# Side-chain swaps in a nanobody against a DUF349 protein

The starting design was a 114-residue nanobody modelled against a DUF349 domain-containing protein from Nitriliruptor sp. All structures and binding effects described here were computed, and none was measured in a laboratory.

Target sequence: MADQTMPGGGVPDWVVADRAVSRLQELLEQLPRTRALPDLDALLAQAGADRSLLADERARKLLDEALRDRPLSRLEEVRVLRTEVELLTVEVGVLEERLTDPSLATADRAVLQARLRRIRGRWEQLADQL

Starting nanobody: QVQLQESGGGLVQAGGSLRLSCAASGSVTNIKQGGWYRQAPGKQREFVAISGGGISYYAGSVKGRFTISRDNAKNTVYLQMNSLEPEDTAVYYCNVYHNGEDYWGQGTQVTVSA

This is the structural model for those sequences.
Amino acid sequence: MADQTMPGGGVPDWVVADRAVSRLQELLEQLPRTRALPDLDALLAQAGADRSLLADERARKLLDEALRDRPLSRLEEVRVLRTEVELLTVEVGVLEERLTDPSLATADRAVLQARLRRIRGRWEQLADQL
Amino acid sequence: QVQLQESGGGLVQAGGSLRLSCAASGSVTNIKQGGWYRQAPGKQREFVAISGGGISYYAGSVKGRFTISRDNAKNTVYLQMNSLEPEDTAVYYCNVYHNGEDYWGQGTQVTVSA
Repeated sequence: MADQTMPGGGVPDWVVADRAVSRLQELLEQLPRTRALPDLDALLAQAGADRSLLADERARKLLDEALRDRPLSRLEEVRVLRTEVELLTVEVGVLEERLTDPSLATADRAVLQARLRRIRGRWEQLADQL
Repeated sequence: QVQLQESGGGLVQAGGSLRLSCAASGSVTNIKQGGWYRQAPGKQREFVAISGGGISYYAGSVKGRFTISRDNAKNTVYLQMNSLEPEDTAVYYCNVYHNGEDYWGQGTQVTVSA
């Protein structure tokens, strides 16, 4: 859910995000599966986006799947680990912001809180490896 | 264990700036996820910003106005608050997640007058 996008601009924010996610998917599909992902900022720029795209769950899922589907050199292992920690940091922030919304249904709040706990634990495990 | 102490709050006119500091002791060199939250009277605690893994994420209401940063040599997390609005009035808390536990400071009051 991307309801945290800023208003304004000529093209609606959901259209901008949708185009960027589609572009990101195309870029990831074109990369050889035997290679690590390029630098995160470079990849996002090629998709016509910046790190704000990481607020979109679809983008995070695409990147997470691409990270898991590739063999790695030792140097790439460190870079991938850093990227995963970055993705999890954004997800924590997105969930924390959503939990601020007083109109959030009670059942949805409980689901998000459980997810937040699991993600913070995973974040810490990965960050310990850096 | 981690102990956190916020400072830098105060009274400022709308449009002004403040820089909050959060000094950490204990496992500061291992602070992996740090953030800022705020709570206005009668409201739930609200997420403001988080920093971890070389990236920062901001609540929509403060994006573009606030900047979270860290100085590892001083074991300190900062929140630079620019273009302050009366709606930013709150007690600001820093938070560190470490070893499965949330640590919170005592808070520092920020009051933005019209």

Numbering runs sequentially along each chain and follows no antibody scheme.

The nanobody lay across a helical, largely acidic surface. Its CDR2 residues I50, I55 and Y57 covered the target stretch from E86 to E97, with framework residues Y37 and F47 alongside at the target's E96. CDR1 and CDR3 met a second stretch, around the target's R120, W123, E124 and D128, where the binder's K32 and D102 formed salt bridges. This design served as the current lead, against which a mutant was judged, until one displaced it.

## I50L/G54F/Y97W

In CDR2, I50 packed against the target's V92, and G54 grazed its R51 and E86. Y97 in CDR3 rested on the target's R120 and E124. The mutant came out far behind in the prediction. It had no reliable pose, so the contacts could not single out a responsible swap.

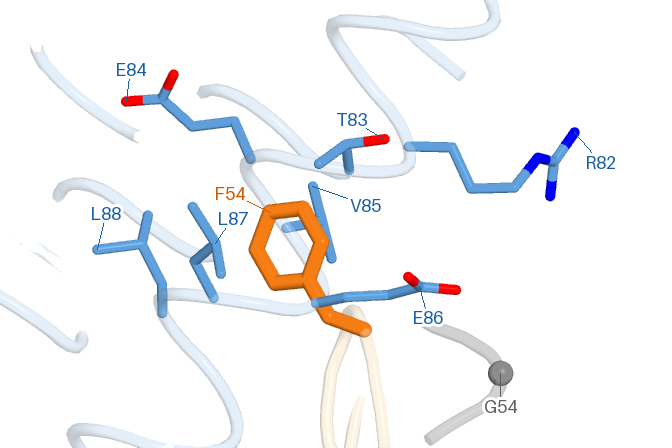
G54F is overlaid on the earlier pose near target residues R82, V85 and E86, with the old side chain gray, the new one orange and the target blue. These views use one predicted model apiece and draw its polar contacts as dashes; a bond that most other predictions lack is treated as absent in the text.

## S51H/Y57K/A59F

These swaps all fell in CDR2. Y57 covered the target's V90, G93 and V94 and hydrogen-bonded to its E97, while S51 and A59 only brushed the target's T89 and E97, respectively. By the model, this mutant was much less likely to bind. No convincing complex emerged. Losing the tyrosine ring may have mattered, as may crowding by the two enlarged residues.

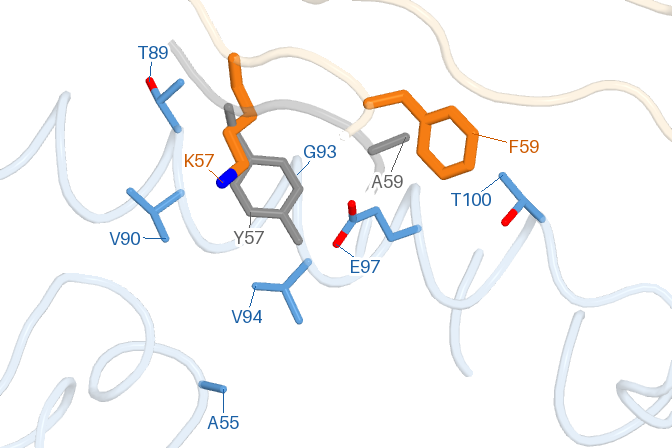
Y57K and A59F are shown with target residues V90, G93, V94 and E97.

## Y57E

The same tyrosine, which spanned the target's V90 to E97, was now replaced alone. The swap was expected to reduce affinity sharply, and the model could not place the nanobody with confidence. Glutamate probably failed to cover the nonpolar patch while bringing negative charge near the target's E97. Target glycines such as G93 leave shallow spaces on a helix that suit a flat ring.

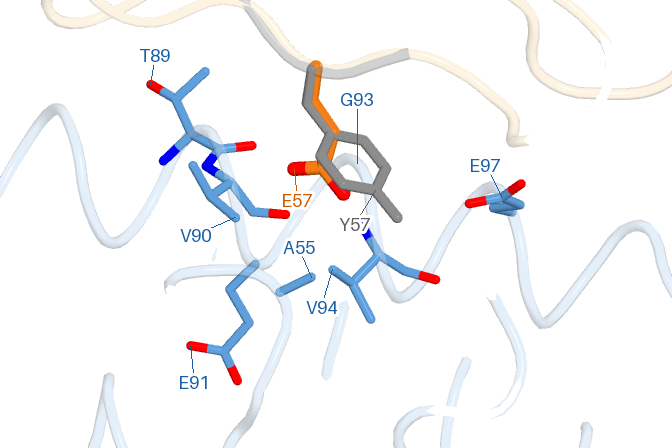
Y57E is overlaid on the earlier pose beside target residues V90, G93, V94 and E97.

## K32R/Q33L/G52S

In CDR1, K32 touched the target's W123 and A127 and paired with its D128, while Q33 touched W123 and hydrogen-bonded to R120. The backbone of G52 in CDR2 bonded to the target's T89. This mutant came out ahead in the prediction and became the current lead.

R32 formed salt bridges with both E124 and D128 of the target. L33 kept the W123 contact without the R120 bond, and S52 both packed against and bonded to T89. Nearby, the binder's G54 gained a backbone bond to the target's R51. Leucine suits a tryptophan face and serine adds a small hydroxyl, but this comparison could not apportion the credit.

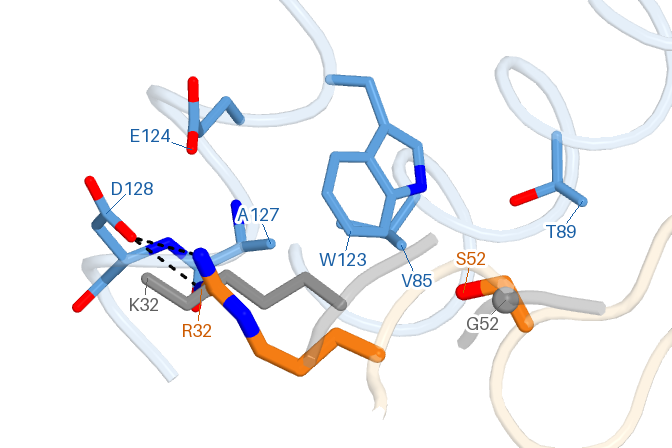
K32R and G52S are shown with target residues T89, W123, E124 and D128.

## N99V

N99 in CDR3 held the target's E124 through a backbone hydrogen bond. With valine there, predicted affinity was essentially unchanged, and the swap was not kept. The bond survived, as one made by the main chain often can.

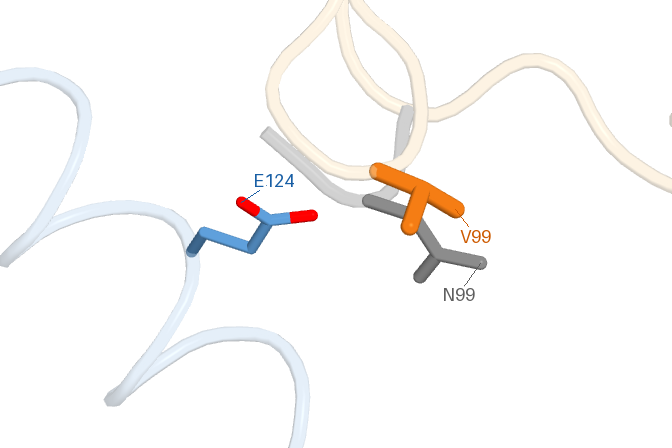
N99V is shown beside the target's E124.

## Y97V

In the current lead, the binder's Y97 lay against the target's R120, W123 and E124. Valine left the nanobody far less likely to bind, by the model, and without a dependable pose. A short, branched side chain probably could not reach across the surface that the ring had covered.

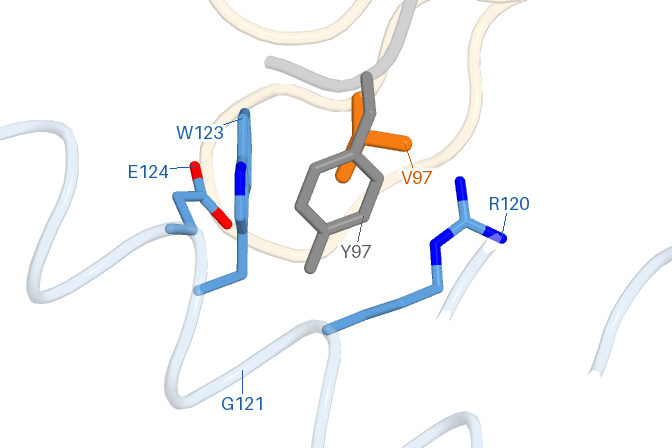
Y97V is shown with target residues R120, W123 and E124.

## L33F/S52R/N95I

The binder's L33 sat on the target's W123, S52 bonded to its T89, and N95 in CDR3 skimmed its R120. The prediction put this mutant well behind, with no trustworthy pose. Phenylalanine and arginine may have been too bulky for these close contacts, though N95I could also have contributed.

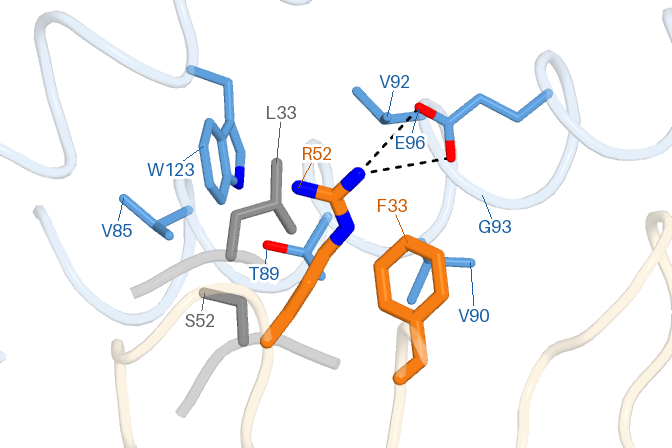
S52R and L33F are shown with target residues T89, V92 and W123.

## R32K

This swap restored the original lysine where R32 touched the target's W123 and paired with its E124 and D128. The mutant came out about level in the prediction, so arginine stayed. Lysine kept the W123 and D128 contacts but lost the bridge to E124. That bridge apparently added little, suggesting that the earlier gain owed more to Q33L, G52S or both.

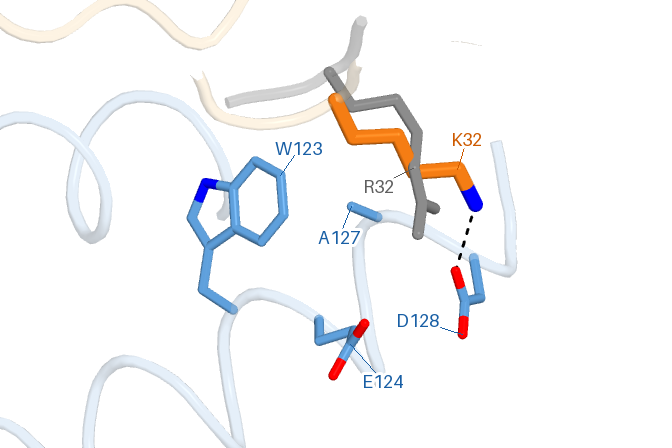
R32K is shown with target residues W123, E124 and D128.

## I55T

I55 in CDR2 packed against the target's R51, E86, T89 and V90. Threonine was expected to enhance affinity, and the mutant became the current lead. T55 gave up the T89 and V90 contacts, stayed against E86 and hydrogen-bonded to R51. A small polar group probably suited these charged neighbors better than a hydrocarbon did, even with less packing.

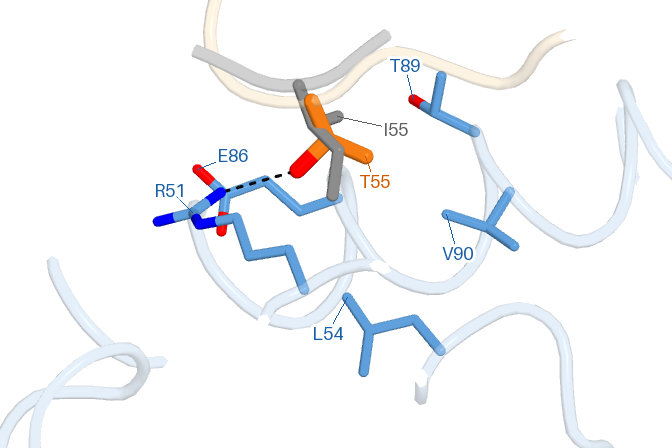
I55T is shown with target residues R51, E86, T89 and V90.

## S56G

S56 in CDR2 had no consistent contact with the target. Glycine made no clear difference to predicted affinity and was not adopted here. Its backbone bonded to the target's E86, but the binder's T55 lost its packing on E86, and F47 lost a backbone bond to the target's T100. These changes may have cancelled out.

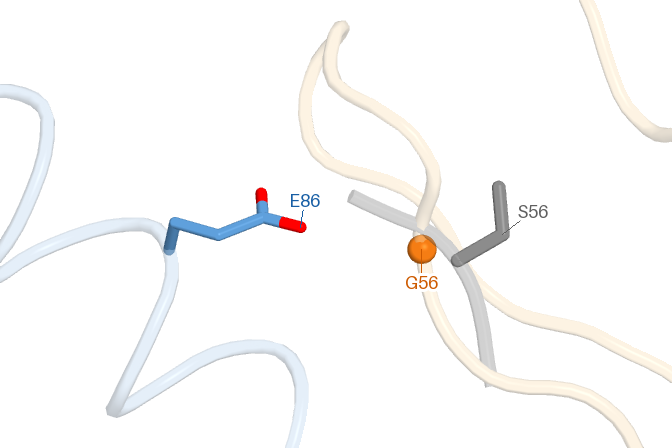
S56G is shown beside the target's E86.

## N99H

The binder's N99, bonded through its backbone to the target's E124, became histidine. By the model, binding was about as likely as before, and asparagine stayed. The bond persisted as it had with valine, again suggesting that this side chain mattered little.

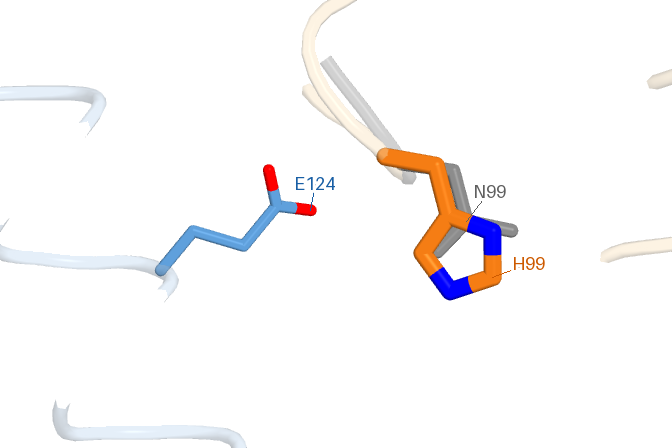
N99H is shown beside the target's E124.

## Y58N/A59K/D102I

In CDR2, Y58 grazed the target's E97 and A59 packed against it. D102 in CDR3 formed a salt bridge with the target's R120. Together the swaps were expected to reduce affinity greatly, and no credible pose remained. Isoleucine could not preserve the salt bridge, but the CDR2 changes may also have disturbed the fit.

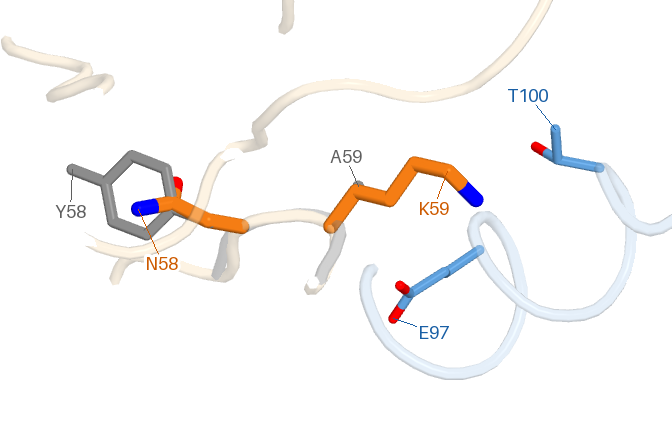
A59K and Y58N are overlaid on the earlier pose near target residues E97 and T100.

## I50V/Y97D/G100K

The binder's I50 touched the target's V92, Y97 covered its R120 and E124, and the backbone of G100 in CDR3 bonded to E124. This mutant fell far behind in the prediction and lacked a reliable pose. Removing the ring at binder position 97 was a plausible cause, given Y97V, although the other swaps were not tested separately.

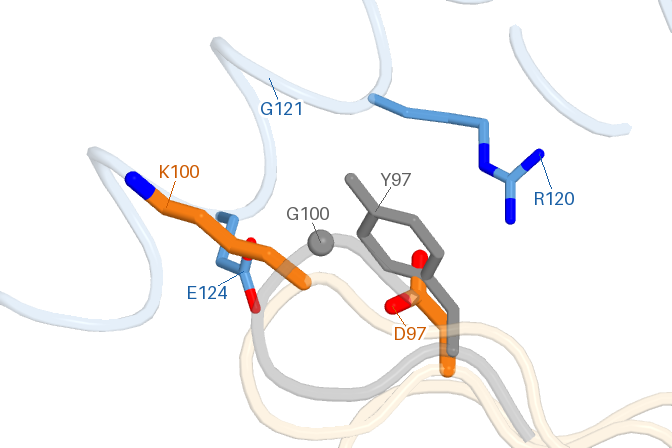
Y97D and G100K are overlaid on the earlier pose near target residues R120 and E124.

## R32S/G54R/Y97I

The binder's R32 bridged to the target's E124 and D128, G54 lightly touched its R51 and E86, and Y97 lay on R120 and E124. The model rated this mutant much less likely to bind.

S32 still touched the target's W123 but made no salt bridge, and I97 reached only R120. R54 contacted the target's R51 and E86 but placed positive charge near its R82. The binder's S52 switched its hydrogen bond from T89 to E86, which T55 also bonded. These new bonds apparently could not offset the lost charge pairing, reduced packing and likely repulsion.

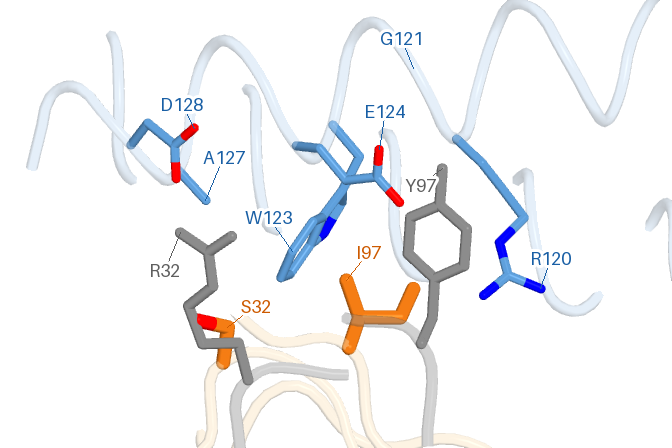
R32S and Y97I are shown with target residues R120, W123, E124 and D128.

## G54N/Y57F/Y97D

The binder's G54 skirted the target's R51 and E86, Y57 covered its G93 and V94 and bonded to E97, and Y97 rested on R120 and E124. A large drop in affinity was predicted, with no settled pose. Phenylalanine lacked the hydroxyl for the E97 bond, but with the ring at binder position 97 also gone, that hydroxyl's value remained unknown.

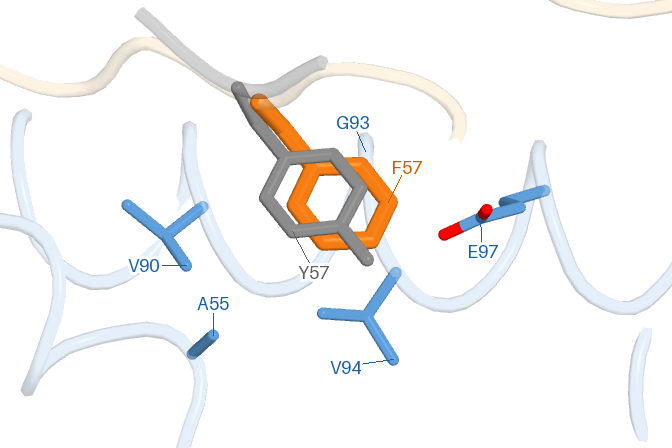
Y57F is overlaid on the earlier pose beside target residues G93, V94 and E97.

## R32N/Y57A/G100L

The binder's R32 paired with the target's E124 and D128, Y57 lay along its G93, V94 and E97, and G100 bonded to E124 through the backbone. In the prediction, the mutant trailed by a wide margin and could not be placed reliably. Losing both a charge and a ring probably weakened both ends of the interface, though no swap was isolated.

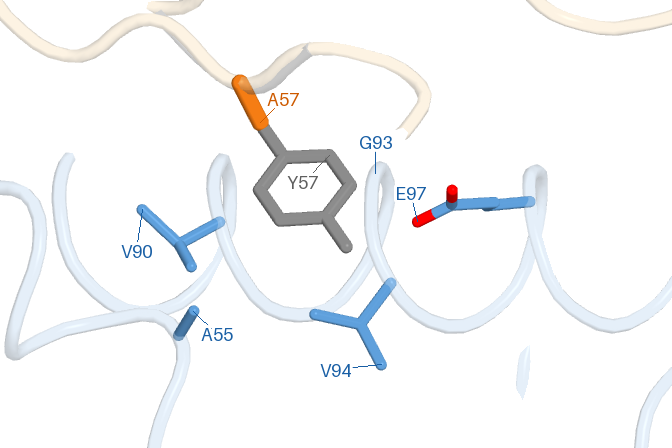
Y57A is overlaid on the earlier pose beside target residues G93, V94 and E97.

## S56G/Y97W/H98D

The binder's S56 made no lasting contact, Y97 packed on the target's R120 and E124, and H98 in CDR3 just touched E124. By the model, this mutant was more likely to bind, and it became the current lead.

W97 covered the target's W123 as well as R120 and E124. G56 again bonded to the target's E86 as T55 lost its packing there, while D98 sat near the like-charged E124. Since S56G alone had been neutral, the broader ring was a plausible source of the gain, but it was never separated from H98D. Tryptophan's success here also suggested that I50L or G54F had undermined the first mutant.

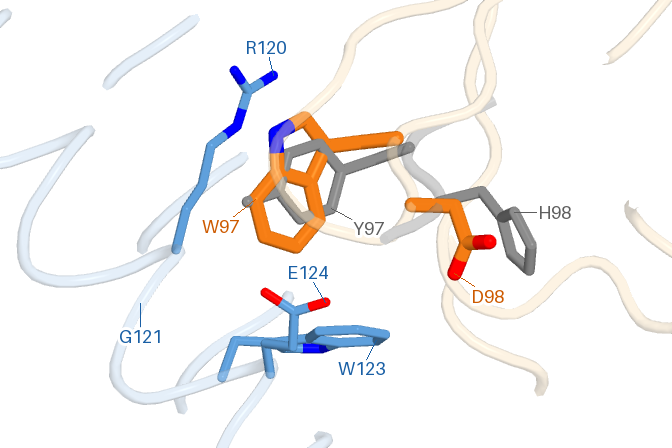
Y97W and H98D are shown with target residues R120, W123 and E124.

## The resulting design

The best design overall carried K32R/Q33L/G52S/I55T/S56G/Y97W/H98D. It came out far ahead of the start in the prediction, with a moderately confident interface.

Final nanobody: QVQLQESGGGLVQAGGSLRLSCAASGSVTNIRLGGWYRQAPGKQREFVAISSGGTGYYAGSVKGRFTISRDNAKNTVYLQMNSLEPEDTAVYYCNVWDNGEDYWGQGTQVTVSA

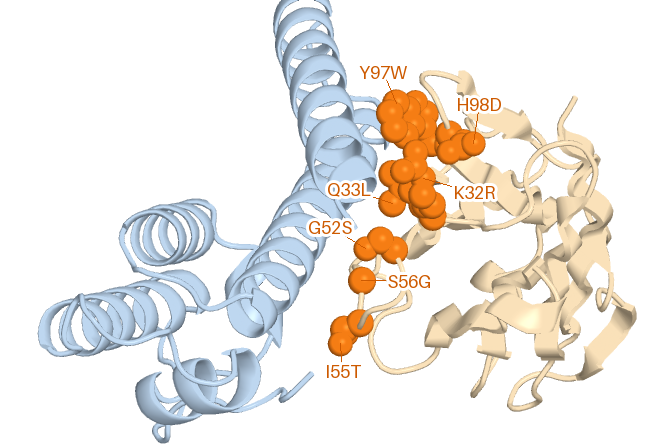
The final complex is shown with the target in pale blue, the binder in pale orange and the side chains that differ from the start as orange spheres.

## What this target wants from a binder

The predictions favored an aromatic residue on each target stretch: tyrosine at binder position 57 over the target's V90, G93, V94 and E97, and tryptophan or tyrosine at binder position 97 against R120, W123 and E124. They also favored arginine or lysine at binder position 32, facing the target's D128, and threonine over isoleucine at 55, beside the target's R51. The binder's L33 and S52 were favored in combination, while position 99 tolerated varied side chains.

The binder's Y37, F47, I50 and D102 kept their contacts with the target's V92 to E97 stretch and R120, although none was tested alone. The clearest thing to avoid was a nonaromatic residue at binder position 57 or 97. On weaker evidence from combined swaps, the predictions also disfavored enlarging the binder's G54, putting a bulky residue at 52, or removing the charge at 32 or 102.